# Mutating a minibinder against an Acinetobacter spore coat protein U/FanG domain protein

The binder covered an extended strand near the N-terminus of this Acinetobacter protein, along with neighbouring loops. All structures and binding outcomes described here were computed; none was measured.

Target sequence: MFKSMKLKTLCLSGCVFLNTQFVYAGSGSVSLKSEITLEPACLINQKNALQGEHIPQLGLLDFGEQGSAFTHASAILSNEFNNAISILCPEGSHVKVVFNAGLNATQVPPQFAAEYQRAMANGAGEYIAYQIYENNKAGKVLTPEASLDFLGGDEYVFRIYAEAVNLQSLSKGEYSDQITISVNF

Starting 91-residue binder: MKFEIEDEIKQGDKTKTITYEYDSDKKTTKEIGSKIENGKLLNLDFYMIKNPELILEAEDADGNKYKIKAKYSFEKDGDETKLVVAFSLLN

The predicted pose of the binder on its target:
């Protein structure tokens, strides 16, 4: 009858190792994965801009108050960044900056349409032709087809100069337009 | 409850993987490991996250389901920009 006592010892040895190994399996920890991808961007006046995004509110071109029969006015972009636009893109990029046509490009008064590509509107069918330039009157005319082209790595800084022209007696009110910048890199 | 979150951050060909222990009862997060592939993440001022809030889903051994929000952001530390993440349990 001593064989039955030996059988109990063999069963205990196998069960003890299996039971001991499963104790840590009840820890209660839950595993998860998270993944993000960082997207390249330029900095425009210290704000991120993705490839091809329209960047609103870089400043205001205010020609001031004018008489209804004014002929010429000029303005410089005003903002909190020393009245400038600063573009900083990664080193090794080829940067192309484009200014869109604004909201009223098809409504430039005919007497100015050969030279001026944009207009301000009063919302009542009246328009004032205007033009924007890089830095000053002698600078590049920033037509919708034009671009500023430069290499990334260094900060590119410029101002916007603008001129408005008129030969009509205009209604009282506000005349406005909106231009957006697109940065390709 | 404790969650082990493997957070994989890609920058072009570079990958940084950080493993966190998130304790939802204590609302604490501890980095318990990291790995870098193809070099360190650099020039973070020239990067952004298109979708900075993720909902992670998990299930425990008993079939209980959990949703964890991961919120990514950039923080300035002097002249250096750092990527940080915050976890929160959703009900």

Initially, the binder's first strand paired with target Val30 to Leu38 through backbone hydrogen bonds. Binder residues 46 to 50 lay around target Glu39 to Ala41.

## 1. Positions 11, 48, 59 and 81

After mutating glutamine 11 to tyrosine, methionine 48 to arginine, glutamate 59 to lysine and threonine 81 to glutamate, predicted affinity stood below that of the starting design. Binder Arg48 kept methionine's packing against target Asn48 and Leu50 but lost Ala41 and formed no salt bridge. Binder Ile49 also lost target Ile36 and Leu38.

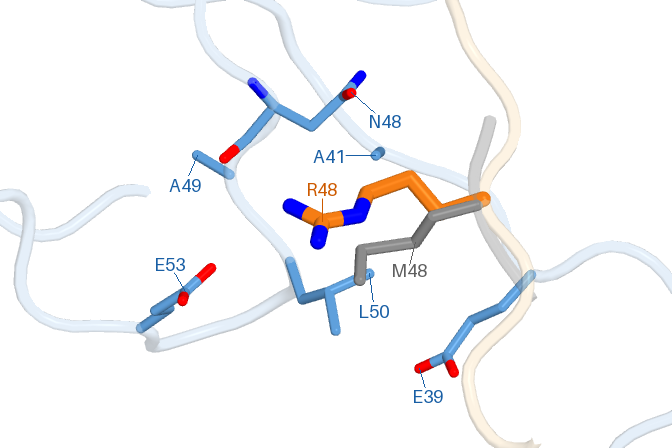
Methionine 48 to arginine near target Glu39, Asn48 and Glu53, with the old binder overlaid on the new pose (old side chain gray, new orange, target blue). These views use one predicted model apiece and draw its polar contacts as dashes; the discussion ignores those that don't recur across predictions.

## 2. Positions 4, 48, 57 and 58

With glutamate 4 to arginine, methionine 48 to arginine, glutamate 57 to serine and alanine 58 to glycine, the modelled hold on the target was stronger. This time binder Arg48 formed a salt bridge with target Glu53 and hydrogen-bonded to the Asn48 backbone, while binder Lys50 gained a backbone bond to target Thr37. These bonds may have helped, although trial 1 showed that arginine did not guarantee them. All four mutations were carried forward.

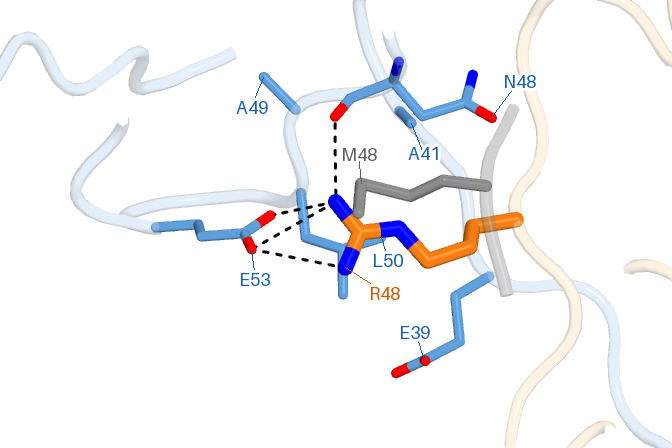
Methionine 48 to arginine near target Asn48, Leu50 and Glu53.

## 3. Positions 45 and 46

Mutating aspartate 45 to tyrosine and phenylalanine 46 to histidine sharply reduced predicted binding relative to the best design so far. Binder position 45 lost its hydrogen bond to target Asn48, and the pose shifted. Histidine still met target Leu88, Cys89 and Pro90, but its polar ring may have suited this hydrophobic patch less well.

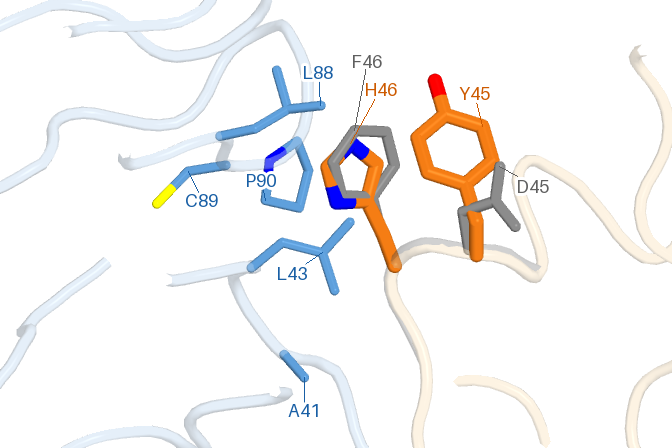
Aspartate 45 to tyrosine and phenylalanine 46 to histidine near target Leu43, Leu88 and Pro90.

## 4. Positions 3, 6, 47 and 59

After phenylalanine 3 to histidine, glutamate 6 to glycine, tyrosine 47 to lysine and glutamate 59 to phenylalanine, predicted affinity stood far below that of the best design so far. No reliable complex emerged. Lysine removed the ring that had covered target Leu38, Glu39 and Pro40, and glycine may have loosened the binder's pairing strand.

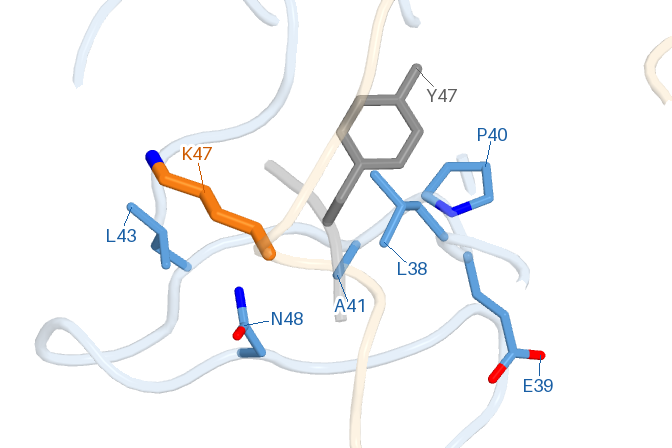
Tyrosine 47 to lysine, overlaid on the earlier pose, near target Leu38, Glu39 and Pro40.

## 5. Positions 21 and 49

In the variant with glutamate 21 to aspartate and isoleucine 49 to glutamate, the modelled hold was much weaker. Its placement on the target was uncertain. Binder position 21 had made no stable contact, whereas Ile49 had grazed target Ile36, Thr37 and Leu38. A charge beside those largely nonpolar residues was the likelier cause.

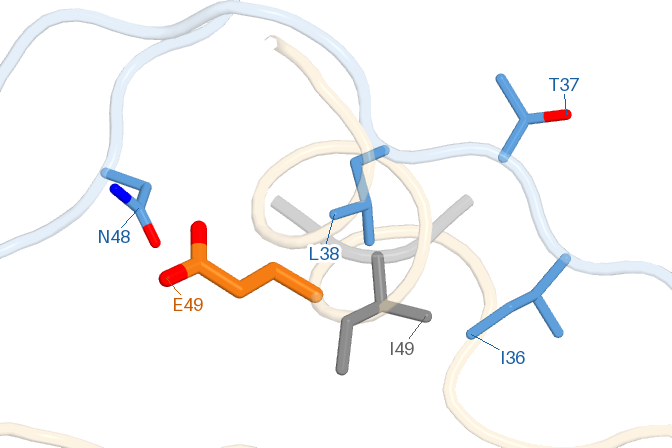
Isoleucine 49 to glutamate, overlaid on the earlier pose, near target Ile36, Thr37 and Leu38.

## 6. Positions 8, 47, 82 and 86

Together, glutamate 8 to leucine, tyrosine 47 to lysine, lysine 82 to tyrosine and alanine 86 to tryptophan greatly reduced predicted binding. Leucine removed a like charge near target Glu35, but no dependable pose remained to reveal any benefit. Binder Lys47, shared with trial 4, was again a suspect.

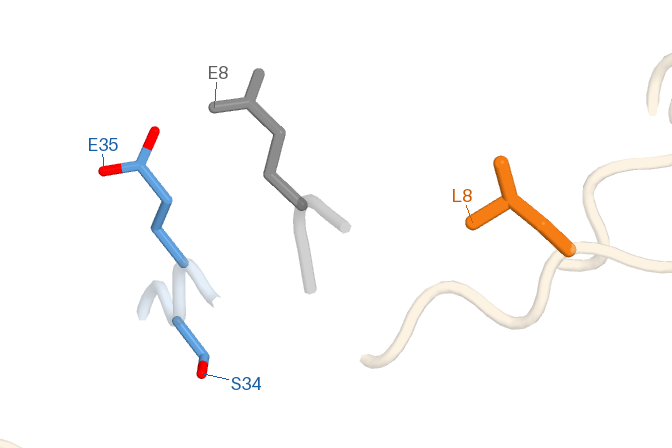
Glutamate 8 to leucine, overlaid on the earlier pose, near target Ser34 and Glu35.

## 7. Positions 4, 47, 57 and 85

Predicted affinity after arginine 4 to asparagine, tyrosine 47 to tryptophan, serine 57 to glycine and valine 85 to isoleucine was far below that of the best design so far. Binder Trp47 covered target Leu38 to Pro40 as tyrosine had, and Asn4 preserved the strand pairing. The contacts did not explain the drop.

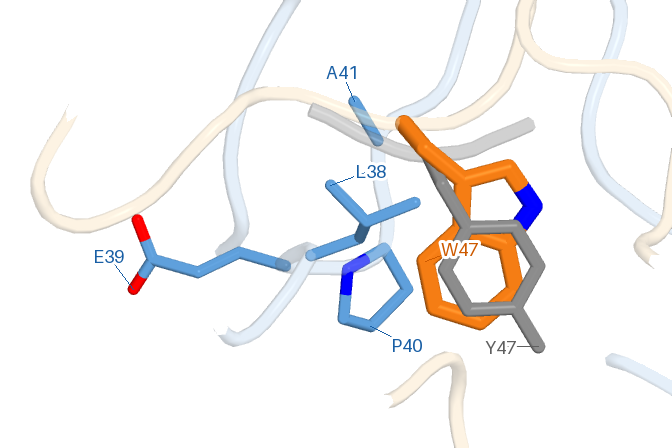
Tyrosine 47 to tryptophan near target Leu38, Glu39 and Pro40.

## 8. Positions 2, 11, 46 and 54

With lysine 2 to threonine, glutamine 11 to serine, phenylalanine 46 to tryptophan and leucine 54 to tyrosine, the computed hold was much weaker. Binder Ser11 and Tyr54 added hydrogen bonds to the target backbone, but Leu56 lost target Leu32. Tryptophan kept phenylalanine's partners, though its larger ring may have fitted them poorly.

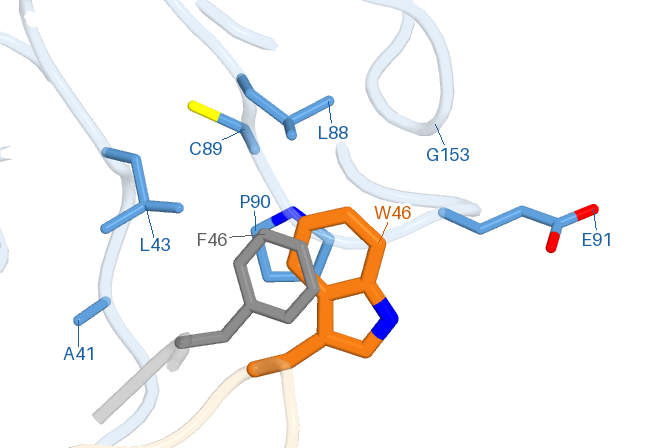
Phenylalanine 46 to tryptophan near target Leu88, Cys89 and Pro90.

## 9. Positions 4, 7, 48 and 57

Mutating arginine 4 to glutamate, aspartate 7 to glutamine, arginine 48 to glutamine and serine 57 to glutamate cut predicted binding steeply. Neutral binder Gln48 lost the salt bridge to target Glu53 and the bond to the Asn48 backbone. Binder Gln7 gained hydrogen bonds to target Ser34, while Tyr72 lost its own. The added negative charge may also have been unfavorable near the target's glutamates.

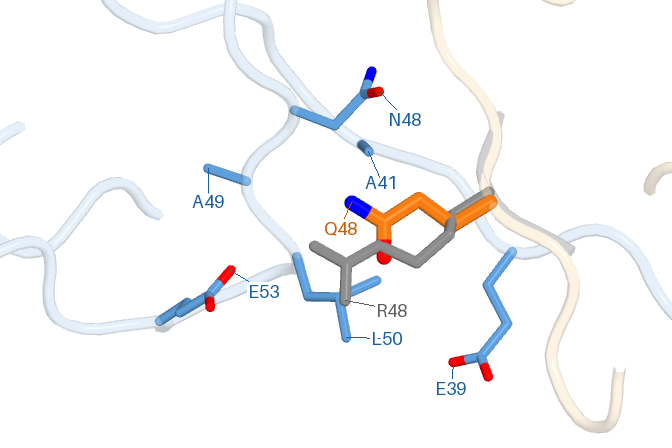
Arginine 48 to glutamine near target Asn48, Leu50 and Glu53.

## 10. Positions 7 and 59

After aspartate 7 to leucine and glutamate 59 to tyrosine, predicted affinity stood above that of the best design so far. Aspartate had only brushed the target, whereas binder Leu7 packed against target Ser34, Glu35 and Ile36. Binder Phe74 also reached target Leu38, and Ile49 replaced Leu83 against target Ile36. Since binder Tyr59 remained peripheral, nonpolar packing at position 7 was the more plausible explanation. Both mutations were kept.

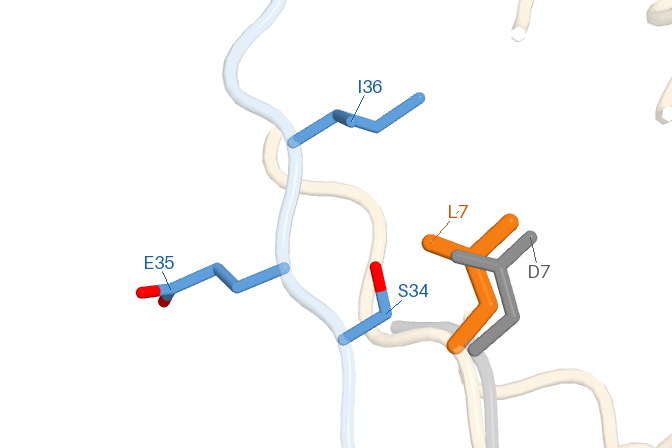
Aspartate 7 to leucine near target Ser34, Glu35 and Ile36.

## 11. Positions 46 and 47

In the variant with phenylalanine 46 to asparagine and tyrosine 47 to phenylalanine, the modelled hold was far weaker. Binder Asn46 gained hydrogen bonds to the target backbone but stopped packing against Leu43 and Leu88, probably a poor exchange at a hydrophobic site. Binder Phe47 kept tyrosine's contacts.

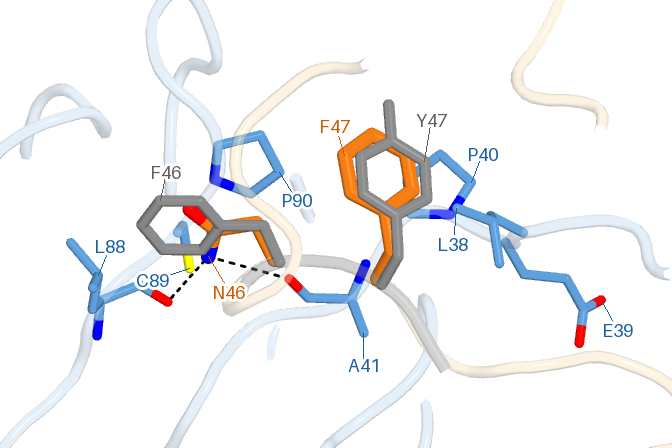
Phenylalanine 46 to asparagine and tyrosine 47 to phenylalanine near target Leu38, Pro40 and Leu88.

## 12. Positions 9 and 10

Isoleucine 9 to methionine with lysine 10 to tryptophan boosted predicted binding. Binder Met9 still packed against target Ile36 and Leu38. Binder Trp10 traded lysine's salt bridge with target Glu35 for a hydrogen bond and kept the packing there. Binder Asn51 newly bonded to the backbone of target Glu35 and Thr37, suggesting a closer fit around the strand. Both mutations were carried forward.

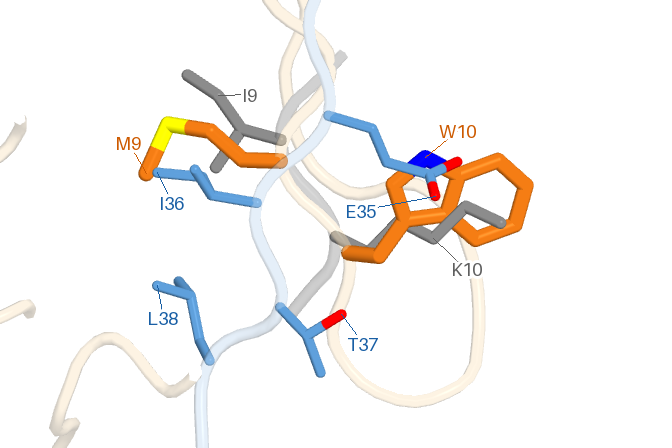
Isoleucine 9 to methionine and lysine 10 to tryptophan near target Glu35, Ile36 and Leu38.

## 13. Positions 7 and 46

After leucine 7 to arginine and phenylalanine 46 to tyrosine, predicted affinity lay far below that of the best design so far. Binder Arg7 lost the packing against target Glu35 and formed no salt bridge. Binder Tyr46 kept phenylalanine's contacts, but Arg48 lost its hydrogen bonds to target Asn48. Either mutation could have been responsible.

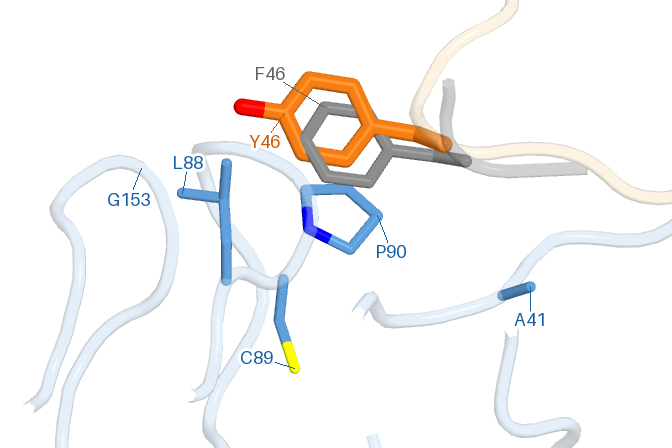
Phenylalanine 46 to tyrosine near target Leu88, Cys89 and Pro90.

## 14. Positions 3 and 4

With phenylalanine 3 to histidine and arginine 4 to tyrosine, the computed hold was essentially unchanged. Binder His3 gave up the packing against target Val30 and Leu32, and several other contacts with Val30 disappeared, while binder Tyr4 gained target Ser31. This end of the interface appeared tolerant, but the mutations were not kept.

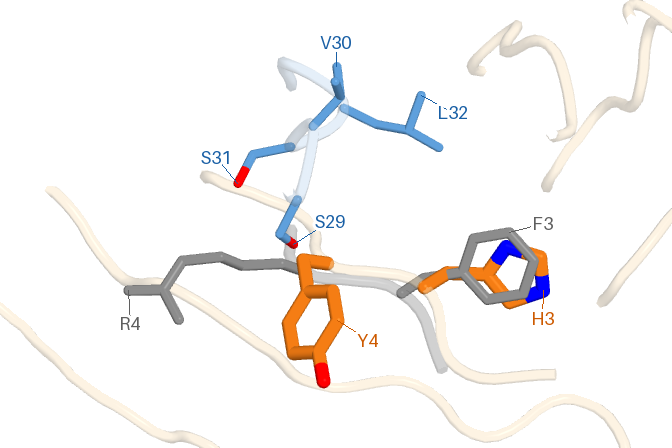
Phenylalanine 3 to histidine and arginine 4 to tyrosine near target Val30, Ser31 and Leu32.

## 15. Positions 42, 48, 49 and 74

Combining leucine 42 to threonine, arginine 48 to lysine, isoleucine 49 to glutamate and phenylalanine 74 to leucine strongly reduced predicted binding. As in trial 5, which also had binder Glu49, no trustworthy pose was found. The mutations replaced side chains that had packed against target Ile36 and Leu38, so this outcome said little about lysine at binder position 48.

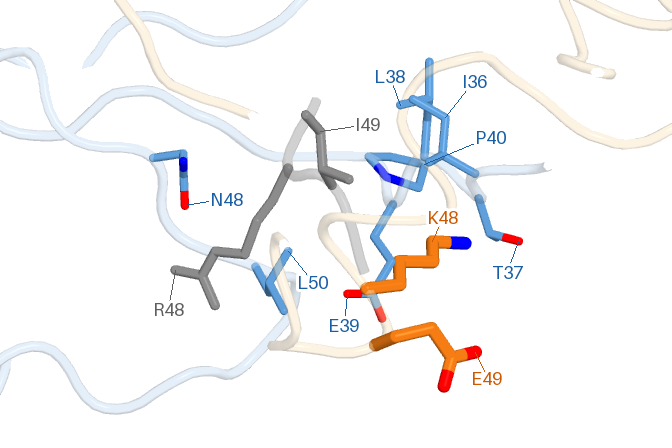
Arginine 48 to lysine and isoleucine 49 to glutamate, overlaid on the earlier pose, near target Ile36, Leu38 and Asn48.

## 16. Positions 10 and 48

Predicted affinity after tryptophan 10 to asparagine and arginine 48 to asparagine stood far below that of the best design so far. Binder Asn10 kept a hydrogen bond to target Glu35 but lost the packing. At binder position 48, asparagine bonded to target Glu39 but lost target Asn48 and Glu53. Both replacements were probably too short to preserve the fit.

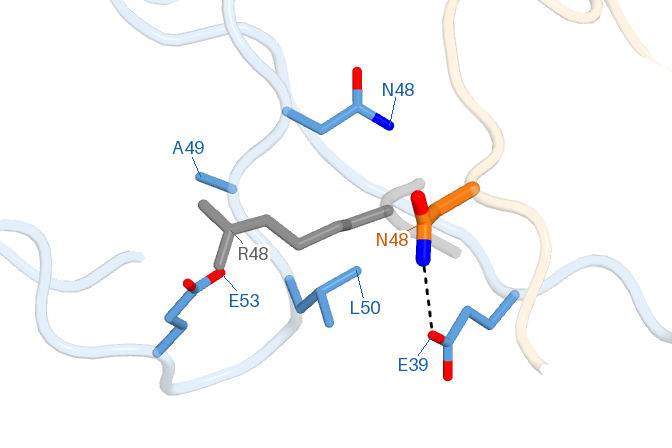
Arginine 48 to asparagine near target Glu39, Asn48 and Glu53.

## The final design and the target's preferences

The best design overall came from trial 12 and combined the mutations of trials 2, 10 and 12. It had a confidently modelled interface and was predicted to bind far better than the starting design.

Final sequence: MKFRIELEMWQGDKTKTITYEYDSDKKTTKEIGSKIENGKLLNLDFYRIKNPELILSGYDADGNKYKIKAKYSFEKDGDETKLVVAFSLLN

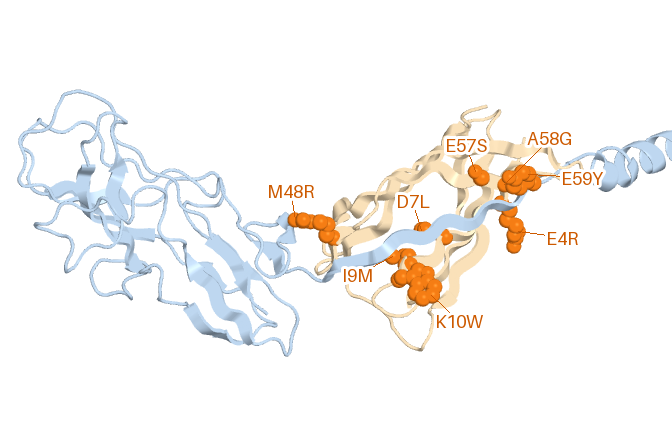
The final complex, with the target pale blue, the binder pale orange and side chains that differ from the start as orange spheres.

Because mutations always came in groups, the preferences at individual positions were inferred. The predictions favored a binder strand paired with target Leu32 to Leu38, with nonpolar side chains at binder positions 7, 9, 49 and 74 around target Ile36 and Leu38, and tryptophan at position 10 against target Glu35. They also favored binder Phe46 on target Leu88 to Pro90, Tyr47 over target Leu38 to Pro40, and Arg48 when it reached target Asn48 and Glu53. The end near target Val30 seemed less demanding.

The predictions disfavored every variant that replaced binder Phe46 or Tyr47, even with another aromatic residue, and those that put glutamate at position 49 or replaced Arg48 with a neutral amide.